The target is an XRE family transcriptional regulator from Streptomycetaceae.

Target sequence: MTKLPQNSILKRLSETGYSDARIADMYGATPQAVNARLVAMGLRRYRQKVTGILERAWPTSETGRGDFVNLNRYRDLCCFLRWRLGDPDMTANQVRGAKRFERTVRERNSVLDFQPEADEPWLFVPRIESDGRMVIRWPQGRELPEGELRAALDLPEEPQE

Starting minibinder: MDDLERAVLERLDQREAGYEESDEEYAEAVAAMRRAVERLIALAREHPELASIYVEGLQELLEELDDPAPYELDEILESIRYYVDKAERALR

Computed backbone of the complex, before any changes:
Amino acid sequence: MTKLPQNSILKRLSETGYSDARIADMYGATPQAVNARLVAMGLRRYRQKVTGILERAWPTSETGRGDFVNLNRYRDLCCFLRWRLGDPDMTANQVRGAKRFERTVRERNSVLDFQPEADEPWLFVPRIESDGRMVIRWPQGRELPEGELRAALDLPEEPQE
Amino acid sequence: MDDLERAVLERLDQREAGYEESDEEYAEAVAAMRRAVERLIALAREHPELASIYVEGLQELLEELDDPAPYELDEILESIRYYVDKAERALR
Repeated sequence: MTKLPQNSILKRLSETGYSDARIADMYGATPQAVNARLVAMGLRRYRQKVTGILERAWPTSETGRGDFVNLNRYRDLCCFLRWRLGDPDMTANQVRGAKRFERTVRERNSVLDFQPEADEPWLFVPRIESDGRMVIRWPQGRELPEGELRAALDLPEEPQE
Repeated sequence: MDDLERAVLERLDQREAGYEESDEEYAEAVAAMRRAVERLIALAREHPELASIYVEGLQELLEELDDPAPYELDEILESIRYYVDKAERALR
């Protein structure tokens, strides 16, 4: 029933840079089916971990985060978190985004805050004592993640290469 | 410049479905998107209240247009659309 190729072929197409829509078109499938296969292969698990962290901070049902995920500062935050988690599948532009995000946090002594009702929903604000080493303003009263996910939220001691 | 901007956005909408544009078409899309962001920056600078809010974010977006992968263009386009909409609402 599946129209998509073997996992090894699908992985190579994705790594070559074909979009899910393009791969789907090549095989008469849907982009959703391509994504599902890549997720099942573990090739997108880091994006799921990042989404999990950010959903805990800013739950879509309570904050409307989902309406603002296509903005460049949010995408850079996601790239930073993927990079901190060791995602092996980042493009050069995504790595530049992670580095751009880290530079702003470090050089301006700032954190990213989410203000969905403001003119700029993703705003770098001055770090305060309660931020510690985190790169975002974690909302009061929300439970922080543990382990590697918690560590990914912290600015590393030295700039990453 | 309104006609050029409209043509750029229409062309980018057509490319959302596909990654394998020719090298020439890719270069044209990146250049057009860069010009759109540069014009948004110029527009924001004409209005000091917009400049204080948006110019920095637009400059970051302009950096993203420095050699993006072809499949990243649709994400960048969505950011551009957001700023276009915000600027239009703010200037009404």

All structures and binding effects here are computed predictions, so experiments could tell a different story.

## Round 1: S22G+G57N

S22G+G57N is predicted to be helpful and becomes the parent, the design on which further replacements are made. In binder helix 2, Gly57 offers only a backbone hydrogen bond to target Asn72. Asn57 keeps it, rests against target Arg73, and hydrogen-bonds to both Arg73 and Glu120. Binder position 22, in helix 1, makes no lasting contact either way, so Asn57 is the likelier contributor, though neither replacement is tested alone.

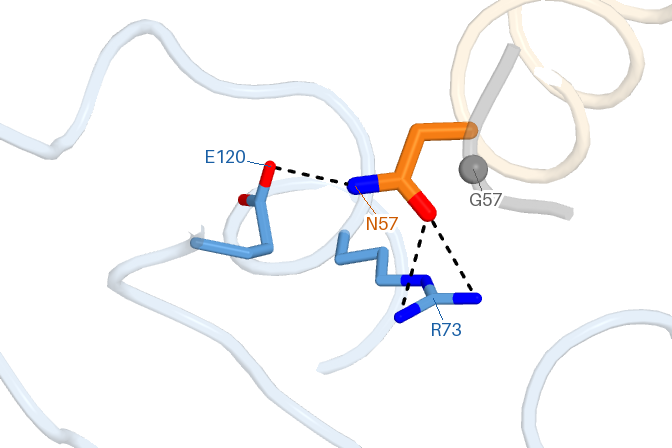
G57N beside target Arg73 and Glu120, with the old residue in gray, the new in orange and the target's residues in blue. Dashes in these pictures mark polar contacts in a single prediction; the text follows the consensus of the predictions, so the two can differ.

## Round 2: E72L

The calculation strongly disfavors E72L. Glu72, in binder helix 3, hydrogen-bonds to target Thr91 and Asn93. A leucine side chain cannot make those bonds, which may be why the binder can no longer be placed reliably on the target.

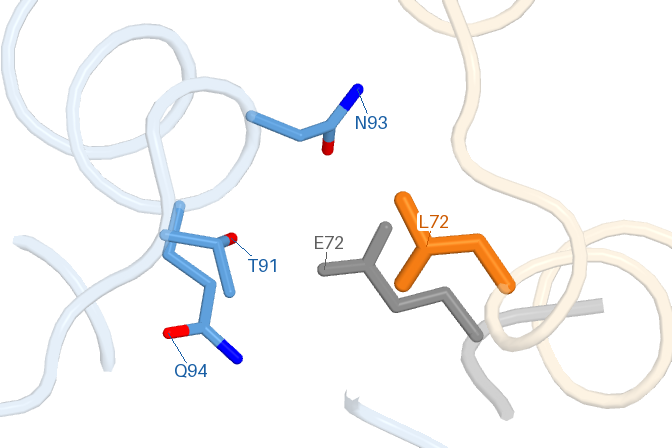
E72L with target Thr91, Asn93 and Gln94.

## Round 3: E16A

E16A is predicted to be harmless but brings no gain, so the parent stays. Glu16 in binder helix 1 only grazes target Tyr18, and alanine has no consistent partner. A few contacts shift elsewhere, but this side chain appears dispensable.

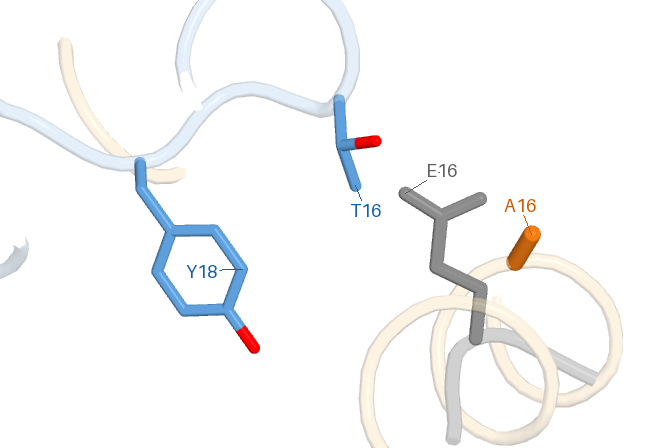
E16A near target Thr16 and Tyr18.

## Round 4: E16D+P68S

Together, E16D+P68S are predicted to be harmful. Binder Asp16 brushes target Arg22 instead of Tyr18, while Ser68, in a binder loop, loses proline's faint contact with target Asn93. These marginal contacts explain little. Removing proline might loosen the loop, and nearby binder Glu64 does lose its backbone hydrogen bond to target Asn93.

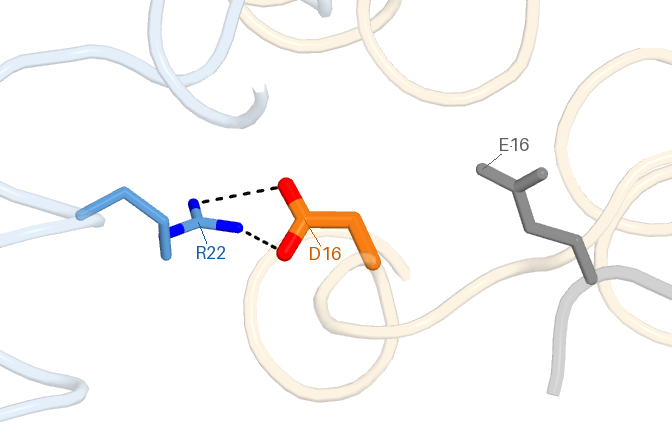
E16D near target Arg22, with the old binder overlaid on the new pose.

## Round 5: Y71T+E75W

Y71T+E75W is heavily disfavored by the calculation. In binder helix 3, Tyr71 lies against target Gly17, Tyr18, Ser19 and Thr91 and hydrogen-bonds to Gln94; threonine keeps none of this. Binder Trp75 retains glutamate's contact with target Arg75 and reaches Asn70 and Asn72, but removes a negative charge beside that arginine. Either replacement could be responsible.

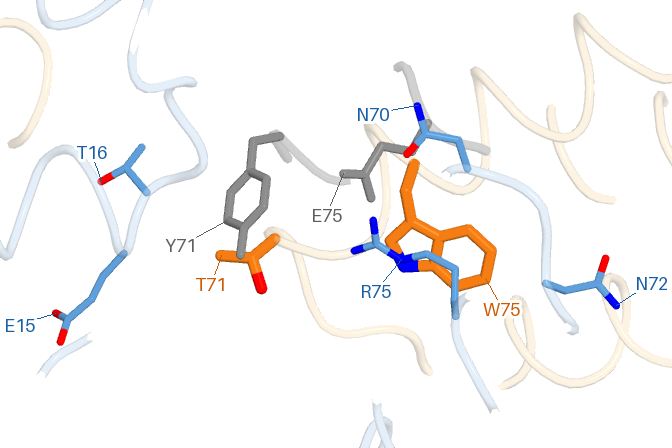
Y71T+E75W with target Glu15, Thr16, Asn70, Asn72 and Arg75, the old binder overlaid on the new pose.

## Round 6: E64F

E64F is predicted to be very harmful. Glu64 in binder helix 2 forms a salt bridge with target Arg75 and a backbone hydrogen bond to Asn93, despite sitting near the target's negative Asp76. With phenylalanine, the binder docks differently and this residue merely skims target Pro31. The salt bridge probably helps set the binder's orientation.

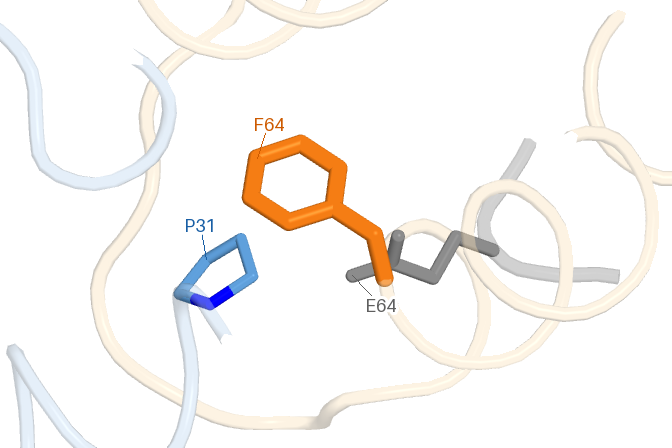
E64F near target Pro31, with the old binder superimposed on the new pose.

## Round 7: Y71Q

The calculation favors Y71Q, which joins the parent. Of the tyrosine's contacts, binder Gln71 keeps only the one with target Gly17, while Ala69 in the binder's loop now meets target Thr91. The aromatic ring is apparently unnecessary. A slimmer side chain may let the loop settle closer, though the contacts do not clearly explain the gain.

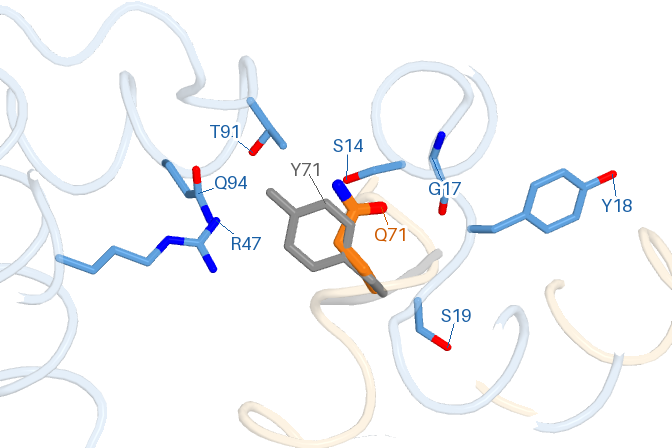
Y71Q among target residues including Gly17, Tyr18, Ser19, Thr91 and Gln94.

## Round 8: E75D

E75D is predicted to be harmless, with no advantage, and is not kept. Binder Asp75 sits against target Arg75 just as glutamate does. The position seems to tolerate a shorter side chain that preserves the negative charge.

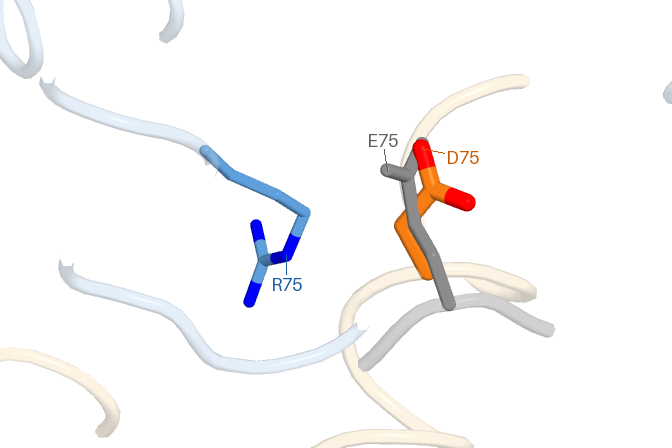
E75D beside target Arg75.

## Round 9: N57Y+E78N

The pair N57Y+E78N is strongly disfavored by the calculation. Binder Tyr57 preserves asparagine's contacts with target Asn72 and Arg73, but trades the hydrogen bond to Glu120 for one to the backbone of Trp122. In binder helix 3, Asn78 touches target Asn70 as glutamate does. The lost bond, the added bulk or the missing charge could each matter.

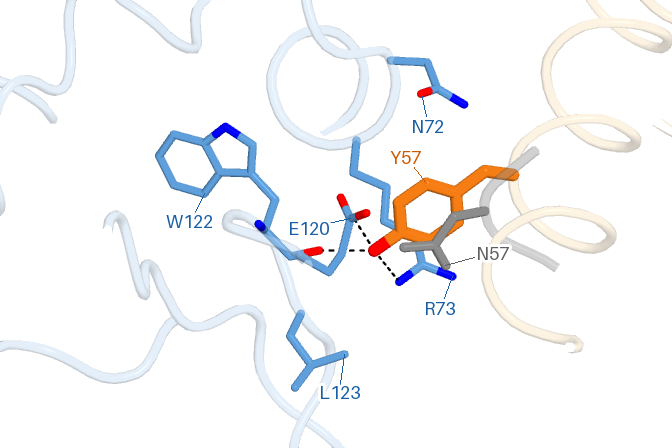
N57Y with target Asn72, Arg73, Glu120, Trp122 and Leu123.

## Round 10: E72T+E78S

E72T+E78S is predicted to be very harmful. Binder Thr72 still touches target Asn93 but loses the hydrogen bonds to it and Thr91, perhaps because threonine is too short. Binder Ser78 gains hydrogen bonds to target Asn70, yet the pair still fails. As with leucine earlier, losing the bonds at position 72 accompanies a large setback.

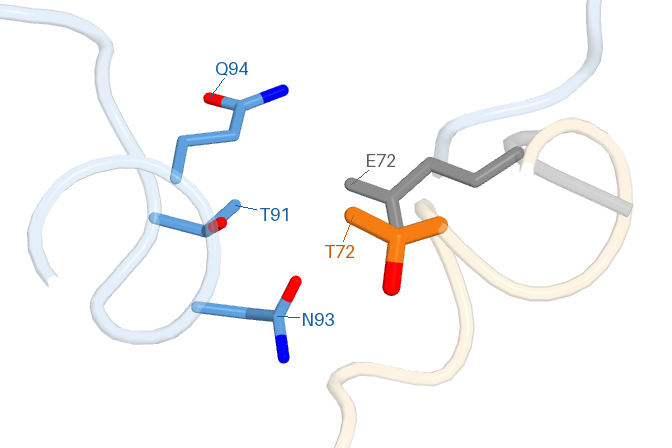
E72T beside target Thr91, Asn93 and Gln94.

## Round 11: E64N+Q71K

The calculation sharply disfavors E64N+Q71K. Binder Asn64 exchanges the salt bridge with target Arg75 for hydrogen bonds to Asn72 and Arg100. Binder Lys71 extends glutamine's contact with target Gly17 to Tyr18 and Ser19, but brings a positive charge near target Arg47. Lost attraction and new repulsion are both plausible causes.

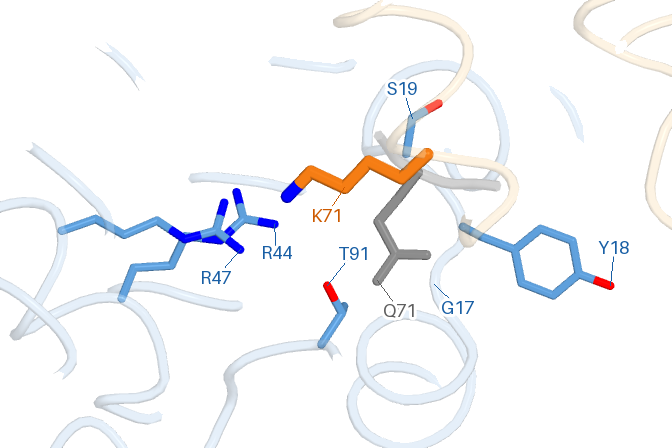
Q71K with target residues including Gly17, Tyr18, Ser19 and Arg47.

## Round 12: E56D+E75Y

In combination, E56D+E75Y are predicted to be highly harmful. Glu56 in binder helix 2 forms salt bridges with target Arg73 and Arg108, whereas the shorter aspartate reaches only Arg108. Binder Tyr75 stays against target Arg75 without glutamate's charge. Both replacements may weaken the electrostatic match, and their shares cannot be separated.

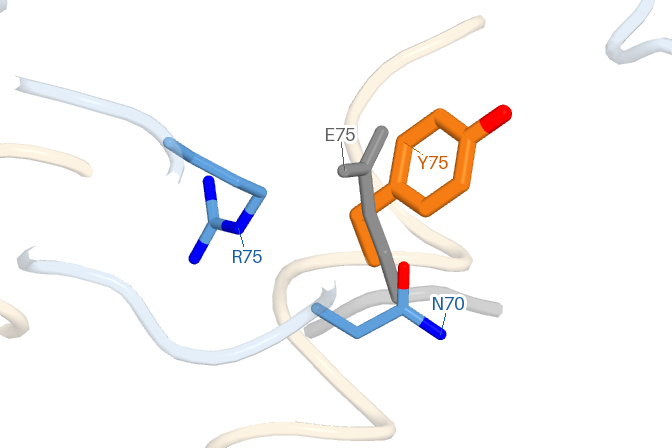
E75Y near target Asn70 and Arg75.

## Round 13: E75K

E75K is disfavored by the calculation. Binder Lys75 keeps the contact with target Arg75 and adds one with Asn70, while binder Glu72 loses its hydrogen bond to target Thr91. Placing a positive side chain beside an arginine is a likely cost, even though new salt bridges appear elsewhere.

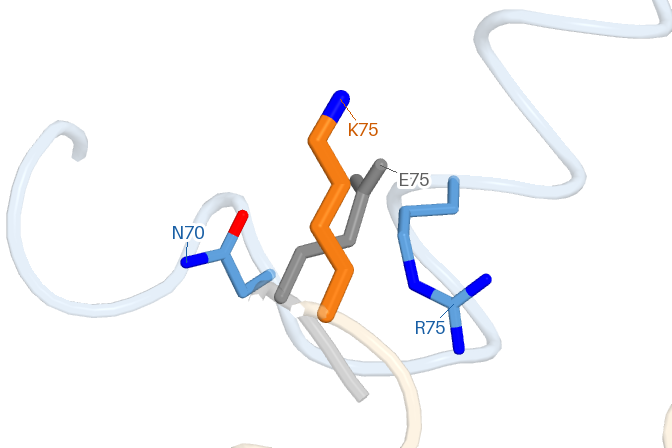
E75K beside target Asn70 and Arg75.

## Round 14: E56Q+E75Q

E56Q+E75Q is predicted to be harmful. Binder Gln56 only grazes target Arg73 and Arg108, losing both salt bridges, while binder Gln75 remains against target Arg75. Glutamine is about the size of glutamate, so the result points to charge at one or both positions.

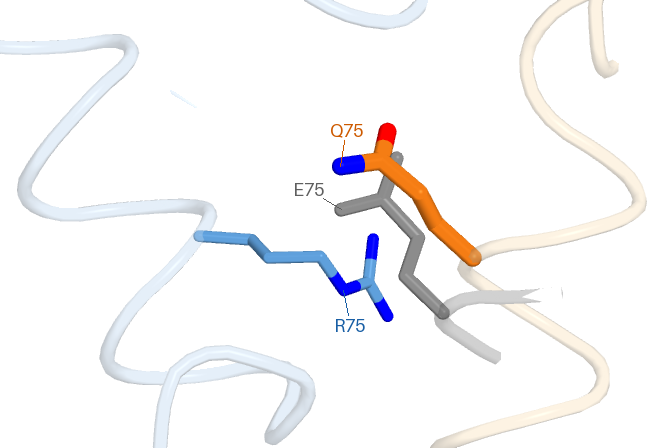
E75Q next to target Arg75.

## Round 15: E56A

The calculation disfavors E56A. Binder Ala56 gives up the salt bridges to target Arg73 and Arg108, leaving a faint contact with Arg73. Because this replacement comes alone, it is the clearest evidence that Glu56 contributes, probably by pairing with both arginines.

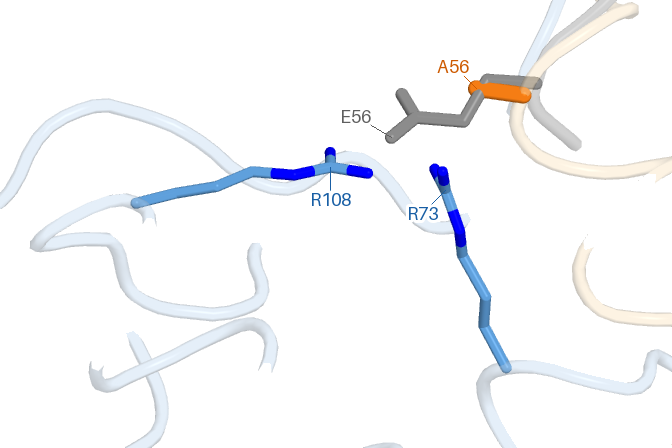
E56A with target Arg73 and Arg108.

## Round 16: E72Q

E72Q is predicted to be helpful and is carried forward. Binder Gln72 retains the hydrogen bonds to target Thr91 and Asn93, and its packing shifts from Thr91 to Gln94. Elsewhere, binder Leu12 meets target Leu13, and binder Asp66 gains a backbone hydrogen bond to target Asn93. Taken with the leucine and threonine results, this suggests that position 72 needs reach and hydrogen bonding more than charge.

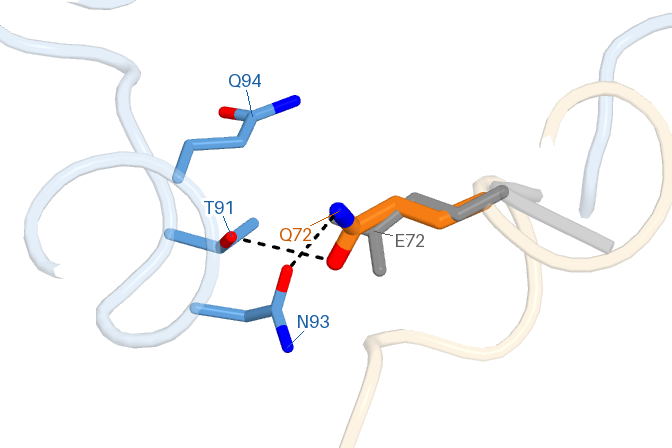
E72Q with target Thr91, Asn93 and Gln94.

## The resulting design

The best design carries S22G+G57N+Y71Q+E72Q. The calculation strongly favors it over the start and models its interface with confidence.

Final sequence: MDDLERAVLERLDQREAGYEEGDEEYAEAVAAMRRAVERLIALAREHPELASIYVENLQELLEELDDPAPQQLDEILESIRYYVDKAERALR

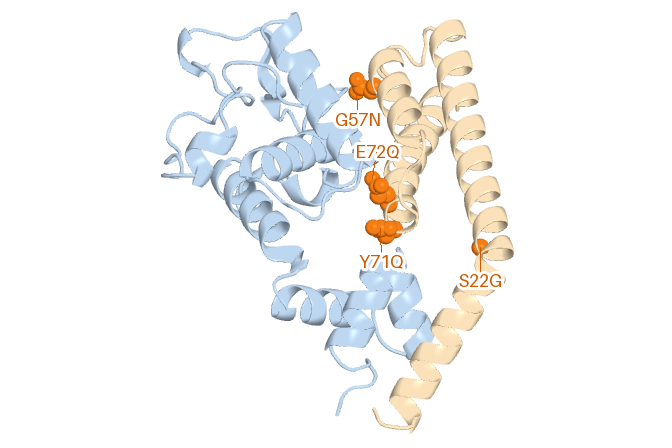
The whole final complex, with the target in pale blue, the binder in pale orange and the side chains changed from the start as orange spheres.

## What this target wants

The predictions favor an acidic binder face against the target's arginines. In helix 2, Glu56 pairs with target Arg73 and Arg108, and Glu64 with target Arg75. Binder Glu60 and Glu63, never varied, add salt bridges to target Arg73 and Arg100, respectively. At binder position 75, either glutamate or aspartate serves.

Around these charges, the favored designs use neutral amides: Asn57 links target Arg73 and Glu120, Gln71 rests on target Gly17, and Gln72 hydrogen-bonds to target Thr91 and Asn93. Binder Val8 and Leu12 add hydrophobic contacts near target Ile9 and Leu13, though their importance is untested.

The predictions argue against removing the acids at binder positions 56 and 64, putting a positive charge at 75, or sacrificing the hydrogen bonds at 72. Every design with a new aromatic residue at 57, 64 or 75 is strongly disfavored, although only E64F is tested alone. On this polar surface, matched charges and well-placed hydrogen bonds appear to count for more than extra bulk.